Side-chain changes in a minibinder against an Achromobacter AraC family protein

The binder covers a largely nonpolar patch of strands and loops on its target, an AraC family ligand binding domain-containing protein from Achromobacter. All structures and outcomes here are computed predictions, untested in the laboratory.

Target sequence: MTRSDDPASPLIAPGLAAAGGGPRLLAVRRQDKAVRQTALHRHARGQLFGAYQGLLTVQAGDRQWVAPAAHALWVPPDCPHGLRSHGPYAGYSVYLSAAACAGLPDAPCALQASALLLAAVERAAGWRDEAWDAARLRIVELIRDEIRTLPRAGDGLTLPRD

Starting binder sequence: MSGEIESIYFEALGYMVFLLPWDEEYYLIKIHTLDAKKQVLFAVRKSTVKRMSAEEIAEHLRRVIKRRGFRFDSEEAEEEVVRRLGEGIVKLR

This is the structural model for those sequences.
Amino acid sequence: MTRSDDPASPLIAPGLAAAGGGPRLLAVRRQDKAVRQTALHRHARGQLFGAYQGLLTVQAGDRQWVAPAAHALWVPPDCPHGLRSHGPYAGYSVYLSAAACAGLPDAPCALQASALLLAAVERAAGWRDEAWDAARLRIVELIRDEIRTLPRAGDGLTLPRD
Amino acid sequence: MSGEIESIYFEALGYMVFLLPWDEEYYLIKIHTLDAKKQVLFAVRKSTVKRMSAEEIAEHLRRVIKRRGFRFDSEEAEEEVVRRLGEGIVKLR
Repeated sequence: MTRSDDPASPLIAPGLAAAGGGPRLLAVRRQDKAVRQTALHRHARGQLFGAYQGLLTVQAGDRQWVAPAAHALWVPPDCPHGLRSHGPYAGYSVYLSAAACAGLPDAPCALQASALLLAAVERAAGWRDEAWDAARLRIVELIRDEIRTLPRAGDGLTLPRD
Repeated sequence: MSGEIESIYFEALGYMVFLLPWDEEYYLIKIHTLDAKKQVLFAVRKSTVKRMSAEEIAEHLRRVIKRRGFRFDSEEAEEEVVRRLGEGIVKLR
């Protein structure tokens, strides 16, 4: 079993998420084999997450959200949020430094994930070290552009109140 | 107390199925193929199904799923999924 398969462990070191410093973008794969819940918390990095498989629900602000496979959820810096998987789950989390969140939405929102966004996230999830170059920075800027401009998702990520 | 959302997950005939008592008004249901390339996600108002039998709920869900444009690969898979969802909702209410 790889360390990426441990459903209870944080995907990045808590200090790295909390400080907002360090790499402009950290992308990780997440896999849960059973129901797992991450308690409500906040950190300096903005976070984008979604599911390739399964059902993930997210508490963000005073609302609850779902993350179907075709959508990504954005949570801005310092926004309280919690996560719950509801069975087998495969997906991703992307953590942007506070500086890299400039110009991105300042409230939680759901985005229609593009194939381009998902490919860029998968590329970034494969980075094995913290060496940064212009090519990686271009991938970061592409992901930022997608978060800023992708159409917002409809009801599938915001449940009807009635 | 736990404060946990009690949810039901099952697999049937090539489908992964998730049933969640979302809030005071809705159940949330997700169905997808094992490779997740076909999927549907929808909410069901609890008041609509409150007095239905498991069988009536299954029939209601069959219609909702069709209206959402989701098609099962076989009649057997459709029947099994909606039957187990109907039973699941009765268990949760």

Four binder strands face a surface that includes target Gln53 to Leu55, Val66, Pro68 and His86 to Pro88. Changes always refer to the binder, and each variant is built on and compared with the best design so far.

1. What does p.Ile5Leu + p.Leu41Thr do? Prediction: computed binding goes down. Loop residue Leu5 settles against target Arg84 and His86, but position 41, on strand 4, trades target Val66 and Pro68 for Leu157. Smaller, polar threonine may suit that nonpolar pair poorly, though the whole binder also sits differently.

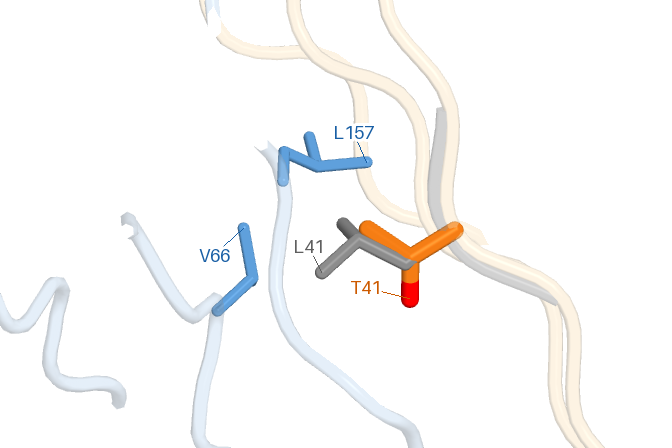
Binder p.Leu41Thr near target Val66 and Leu157, with the old binder laid onto the new pose (old side chain gray, new orange, target blue). Each close-up shows one of several predicted models, with close polar atoms joined by dashes; some don't hold up in repeat predictions, and the text doesn't count them.

2. How does p.Leu20Asn + p.Leu41Tyr fare? Prediction: binding is reduced. Tyr41 keeps target Val66 and Pro68, and binder Ser7 gains a hydrogen bond to target His86. However, Asn20 on strand 2 only grazes that histidine, so losing leucine's nonpolar contact may be the cost.

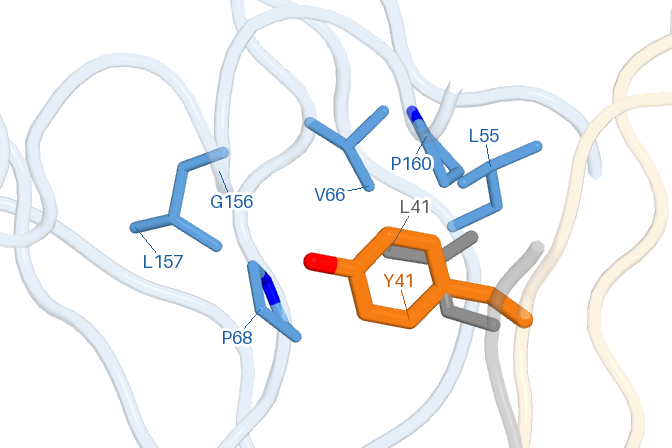
Binder p.Leu41Tyr with target Leu55, Val66 and Pro68.

3. What follows from p.Phe18Met + p.Arg45Tyr? Prediction: computed binding falls sharply, and the binder cannot be placed reliably. Phe18 on strand 2 lay across target Gly54, Leu55, His86 and Gly87, whereas Arg45 on strand 4 only brushed target Asp162. Losing the broad, flat ring is the likelier cause.

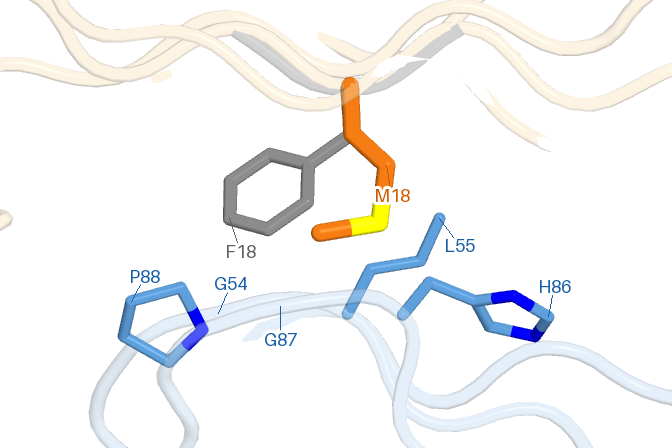
Binder p.Phe18Met laid onto the earlier pose, with target Gly54, Leu55, His86 and Gly87.

4. What about p.Leu41His + p.Arg45His? Prediction: binding is greatly reduced, and the binder's placement is uncertain. Polar histidine may be a poor substitute for leucine against target Val66 and Pro68, although the two changes cannot be separated.

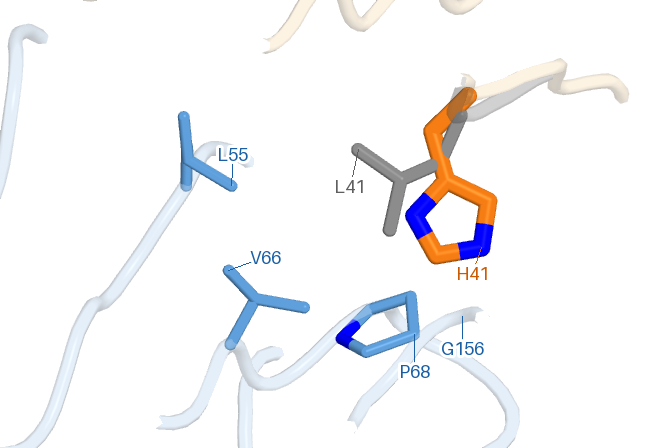
Binder p.Leu41His laid onto the earlier pose, with target Val66 and Pro68.

5. What is the effect of p.His32Phe + p.Arg45Phe? Prediction: it is negative, with no dependable binding arrangement. His32 on strand 3 touched target Gln53 and hydrogen-bonded to the Gly54 backbone. Phenylalanine is bulkier and cannot make that bond, but the cause remains unclear.

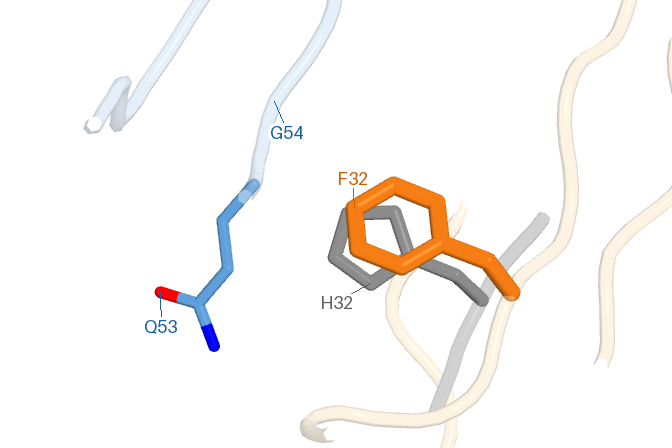
Binder p.His32Phe beside target Gln53 and Gly54.

6. Does p.Glu25Gln + p.Lys30Arg alter binding? Prediction: binding is essentially unchanged. On strand 3, Lys30 touched target Leu55 and hydrogen-bonded to the Gly54 backbone, while Arg30 rests on target Pro68 instead. The contacts may roughly balance. Loop position 25 stays off the target.

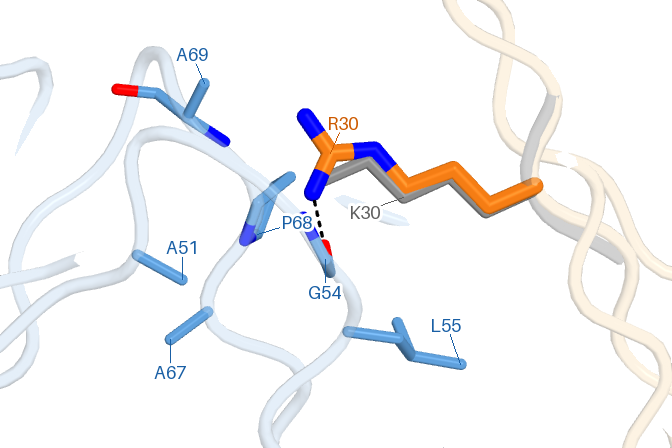
Binder p.Lys30Arg among target Gly54, Leu55 and Pro68.

7. How does p.Glu25Asp + p.Arg45Phe compare? Prediction: computed binding drops. Neither new side chain holds on to the target, and Arg45's faint contact with target Asp162 disappears. Lost charge attraction could contribute, but the contacts explain little.

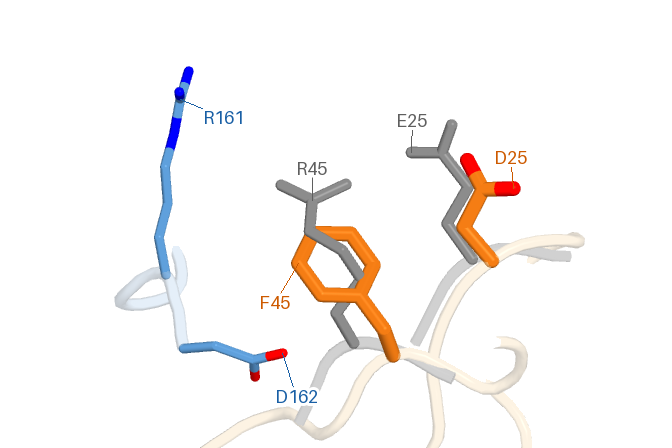
Binder p.Arg45Phe and p.Glu25Asp, with target Arg161 and Asp162.

8. What happens with p.Ser7Gln + p.Arg45Met? Prediction: the pair is expected to weaken binding. The longer Gln7, in a loop, makes fuller contact with target His86, while Met45 loses the marginal touch on target Asp162. These small shifts offer no clear explanation.

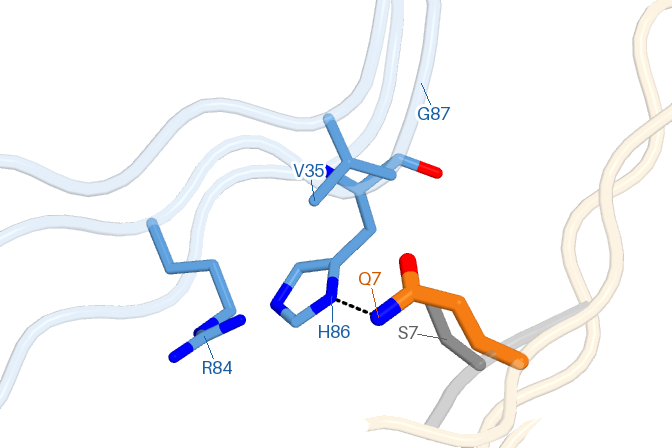
Binder p.Ser7Gln near target Arg84, His86 and Gly87.

9. What does p.Lys30Tyr + p.Lys66Ala bring? Prediction: binding is greatly improved, and both changes are carried forward. Tyr30 spans target Gly54, Leu55 and Pro68, and its hydrogen bond goes to the Ala69 backbone, where lysine's went to Gly54. Binder Gln39 also bonds to that Ala69 backbone, and binder Leu20 gains target Leu55. A ring with a polar tip plausibly suits this nonpolar surface edged by backbone. Binder position 66, on helix 2, lies off the interface, though its contribution is not tested separately.

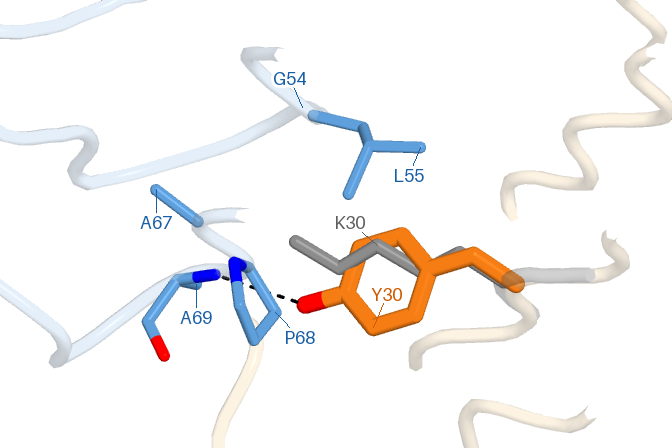
Binder p.Lys30Tyr with target Gly54, Leu55, Pro68 and Ala69.

10. Where does p.Ser7Gln + p.Tyr26Leu lead? Prediction: computed binding stays about level. Gln7 again leans on target His86. Leu26 on strand 3 keeps target Pro160 but loses Leu159, which suggests that a ring is optional here.

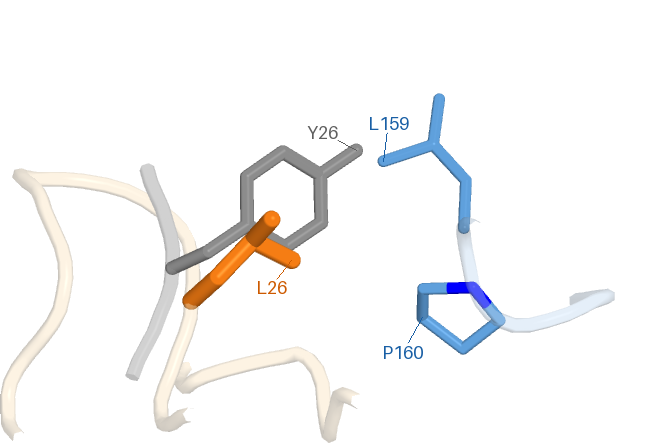
Binder p.Tyr26Leu beside target Leu159 and Pro160.

11. How does p.Val44Pro + p.Arg45Ser fare? Prediction: the effect is neutral. Both strand 4 positions give up glancing contacts near target Pro160, while binder Trp22 and Leu28 pick up target Leu159. This edge of the interface appears tolerant.

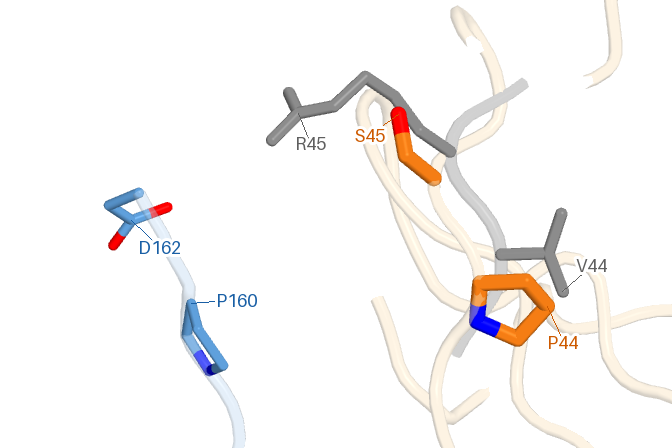
Binder p.Val44Pro and p.Arg45Ser, with target Pro160 and Asp162.

12. What comes of p.Thr48Asn + p.His60Tyr? Prediction: binding is about the same. These positions, on helices 1 and 2, have no lasting contact with the target before or after. Binder Tyr26 loses target Pro160 at no evident cost.

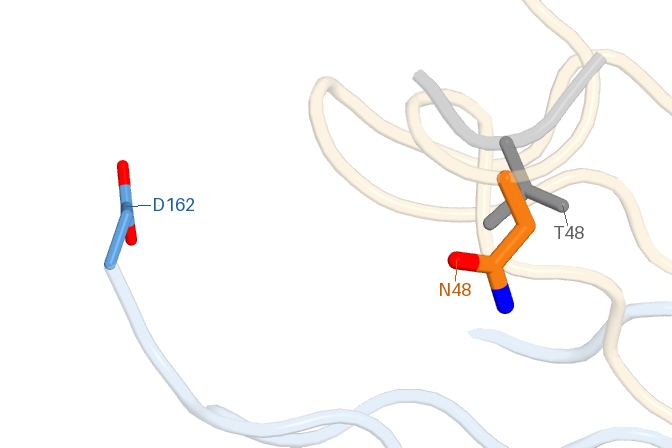
Binder p.Thr48Asn, with target Asp162.

13. What about p.Leu41Phe + p.Arg45Met? Prediction: computed binding holds steady. Phe41 covers target Val66 and Pro68 as leucine did, consistent with a site that accepts either large nonpolar side chain. Met45 sheds only faint contacts.

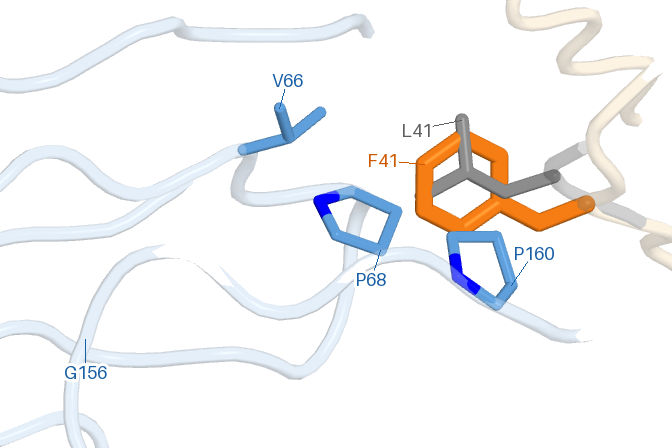
Binder p.Leu41Phe against target Val66 and Pro68.

14. What does p.Leu28Phe + p.Leu34Gly do? Prediction: the effect is strongly negative, and no trustworthy pose emerges. Leu28 on strand 3 sat against target Val66 and Leu157, where a ring may crowd. Glycine may also loosen the loop in which Leu34's backbone hydrogen-bonded to target Gln53. Either change could be responsible.

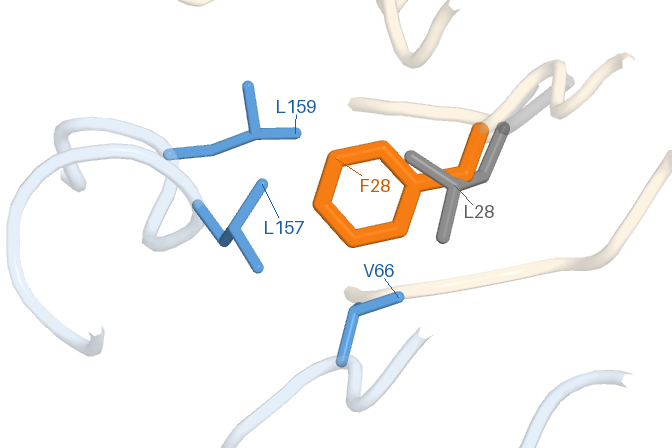
Binder p.Leu28Phe with target Val66, Leu157 and Leu159.

15. How does p.Tyr9Gln + p.Trp22Leu compare? Prediction: computed binding goes far down. Tyr9 on strand 1 covered target Gly87 and Pro88, which Gln9 merely skims. Trp22 on strand 2 reached target Thr57, Gln64, Val66 and Leu157, whereas Leu22 only brushes Leu159. Binder Phe18 also loses target Gly87. Removing both rings probably sacrifices too much contact surface.

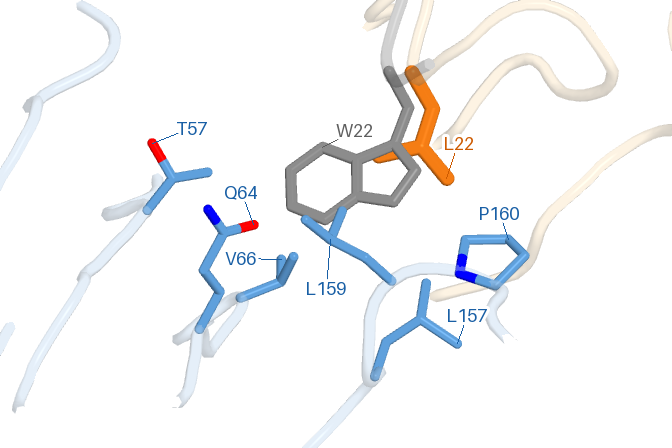
Binder p.Trp22Leu with target Thr57, Gln64, Val66 and Leu157.

16. What is the effect of p.Trp22Tyr + p.His32Thr? Prediction: the pair is expected to strengthen binding, and both changes are kept. Tyr22 leaves target Thr57 and Gln64 but fits against nonpolar Val66, Leu157 and Leu159, which may suit its smaller ring. Thr32 gives up histidine's contacts with target Gln53 and Gly54, so these appear dispensable here. Neither change can be credited alone.

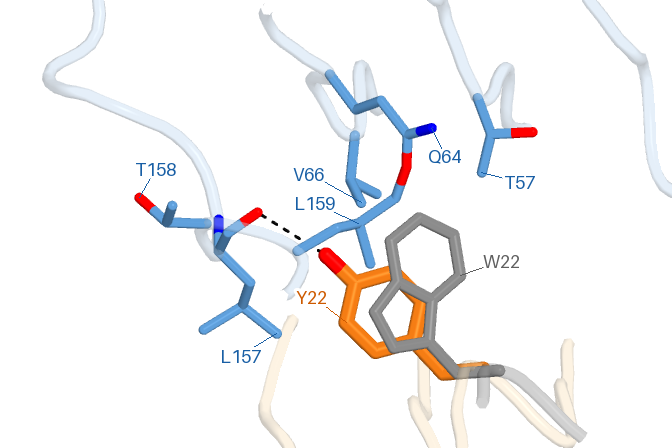
Binder p.Trp22Tyr with target Val66, Leu157 and Leu159.

The best design overall is variant 16, carrying p.Trp22Tyr + p.Lys30Tyr + p.His32Thr + p.Lys66Ala. Its predicted binding is far better than the starting binder's, and its interface is modelled with confidence.

Final binder sequence: MSGEIESIYFEALGYMVFLLPYDEEYYLIYITTLDAKKQVLFAVRKSTVKRMSAEEIAEHLRRVIARRGFRFDSEEAEEEVVRRLGEGIVKLR

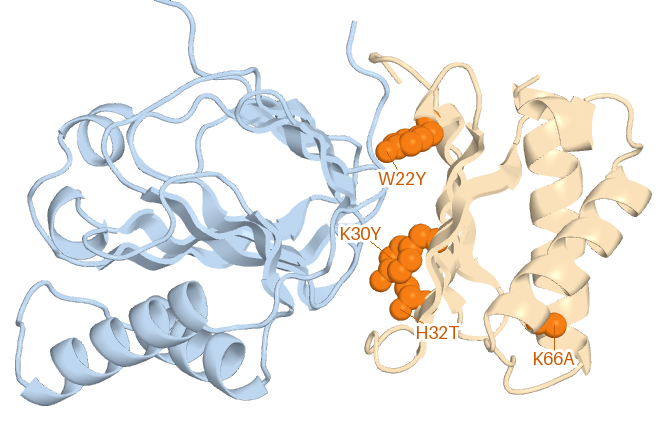
The final complex, with the target pale blue, the binder pale orange and side chains that differ from the start as orange spheres.

Since every change comes paired, the preferences at single positions are inferred. The predictions favor aromatic rings at four binder positions: Tyr9 over target Gly87 and Pro88, Phe18 across Gly54, Leu55, His86 and Gly87, Tyr22 against Val66, Leu157 and Leu159, and Tyr30 over Leu55 and Pro68. Nonpolar binder residues fill in around them, with Met16 on target Gln53 and Pro88, Leu20 on Leu55 and His86, Leu28 on Val66 and Leu157, and leucine or phenylalanine at position 41 on Val66 and Pro68. Hydrogen bonds join binder Tyr30 and Gln39 to the target's Ala69 backbone, and the binder's Leu34 backbone to target Gln53.

The predictions argue against removing the rings at binder positions 9, 18 and 22, placing polar groups at 20 or 41, or combining extra bulk at 28 with glycine at 34. Changes at binder positions 25, 44, 45, 48 and 60, on or beyond the rim, bring no computed gain.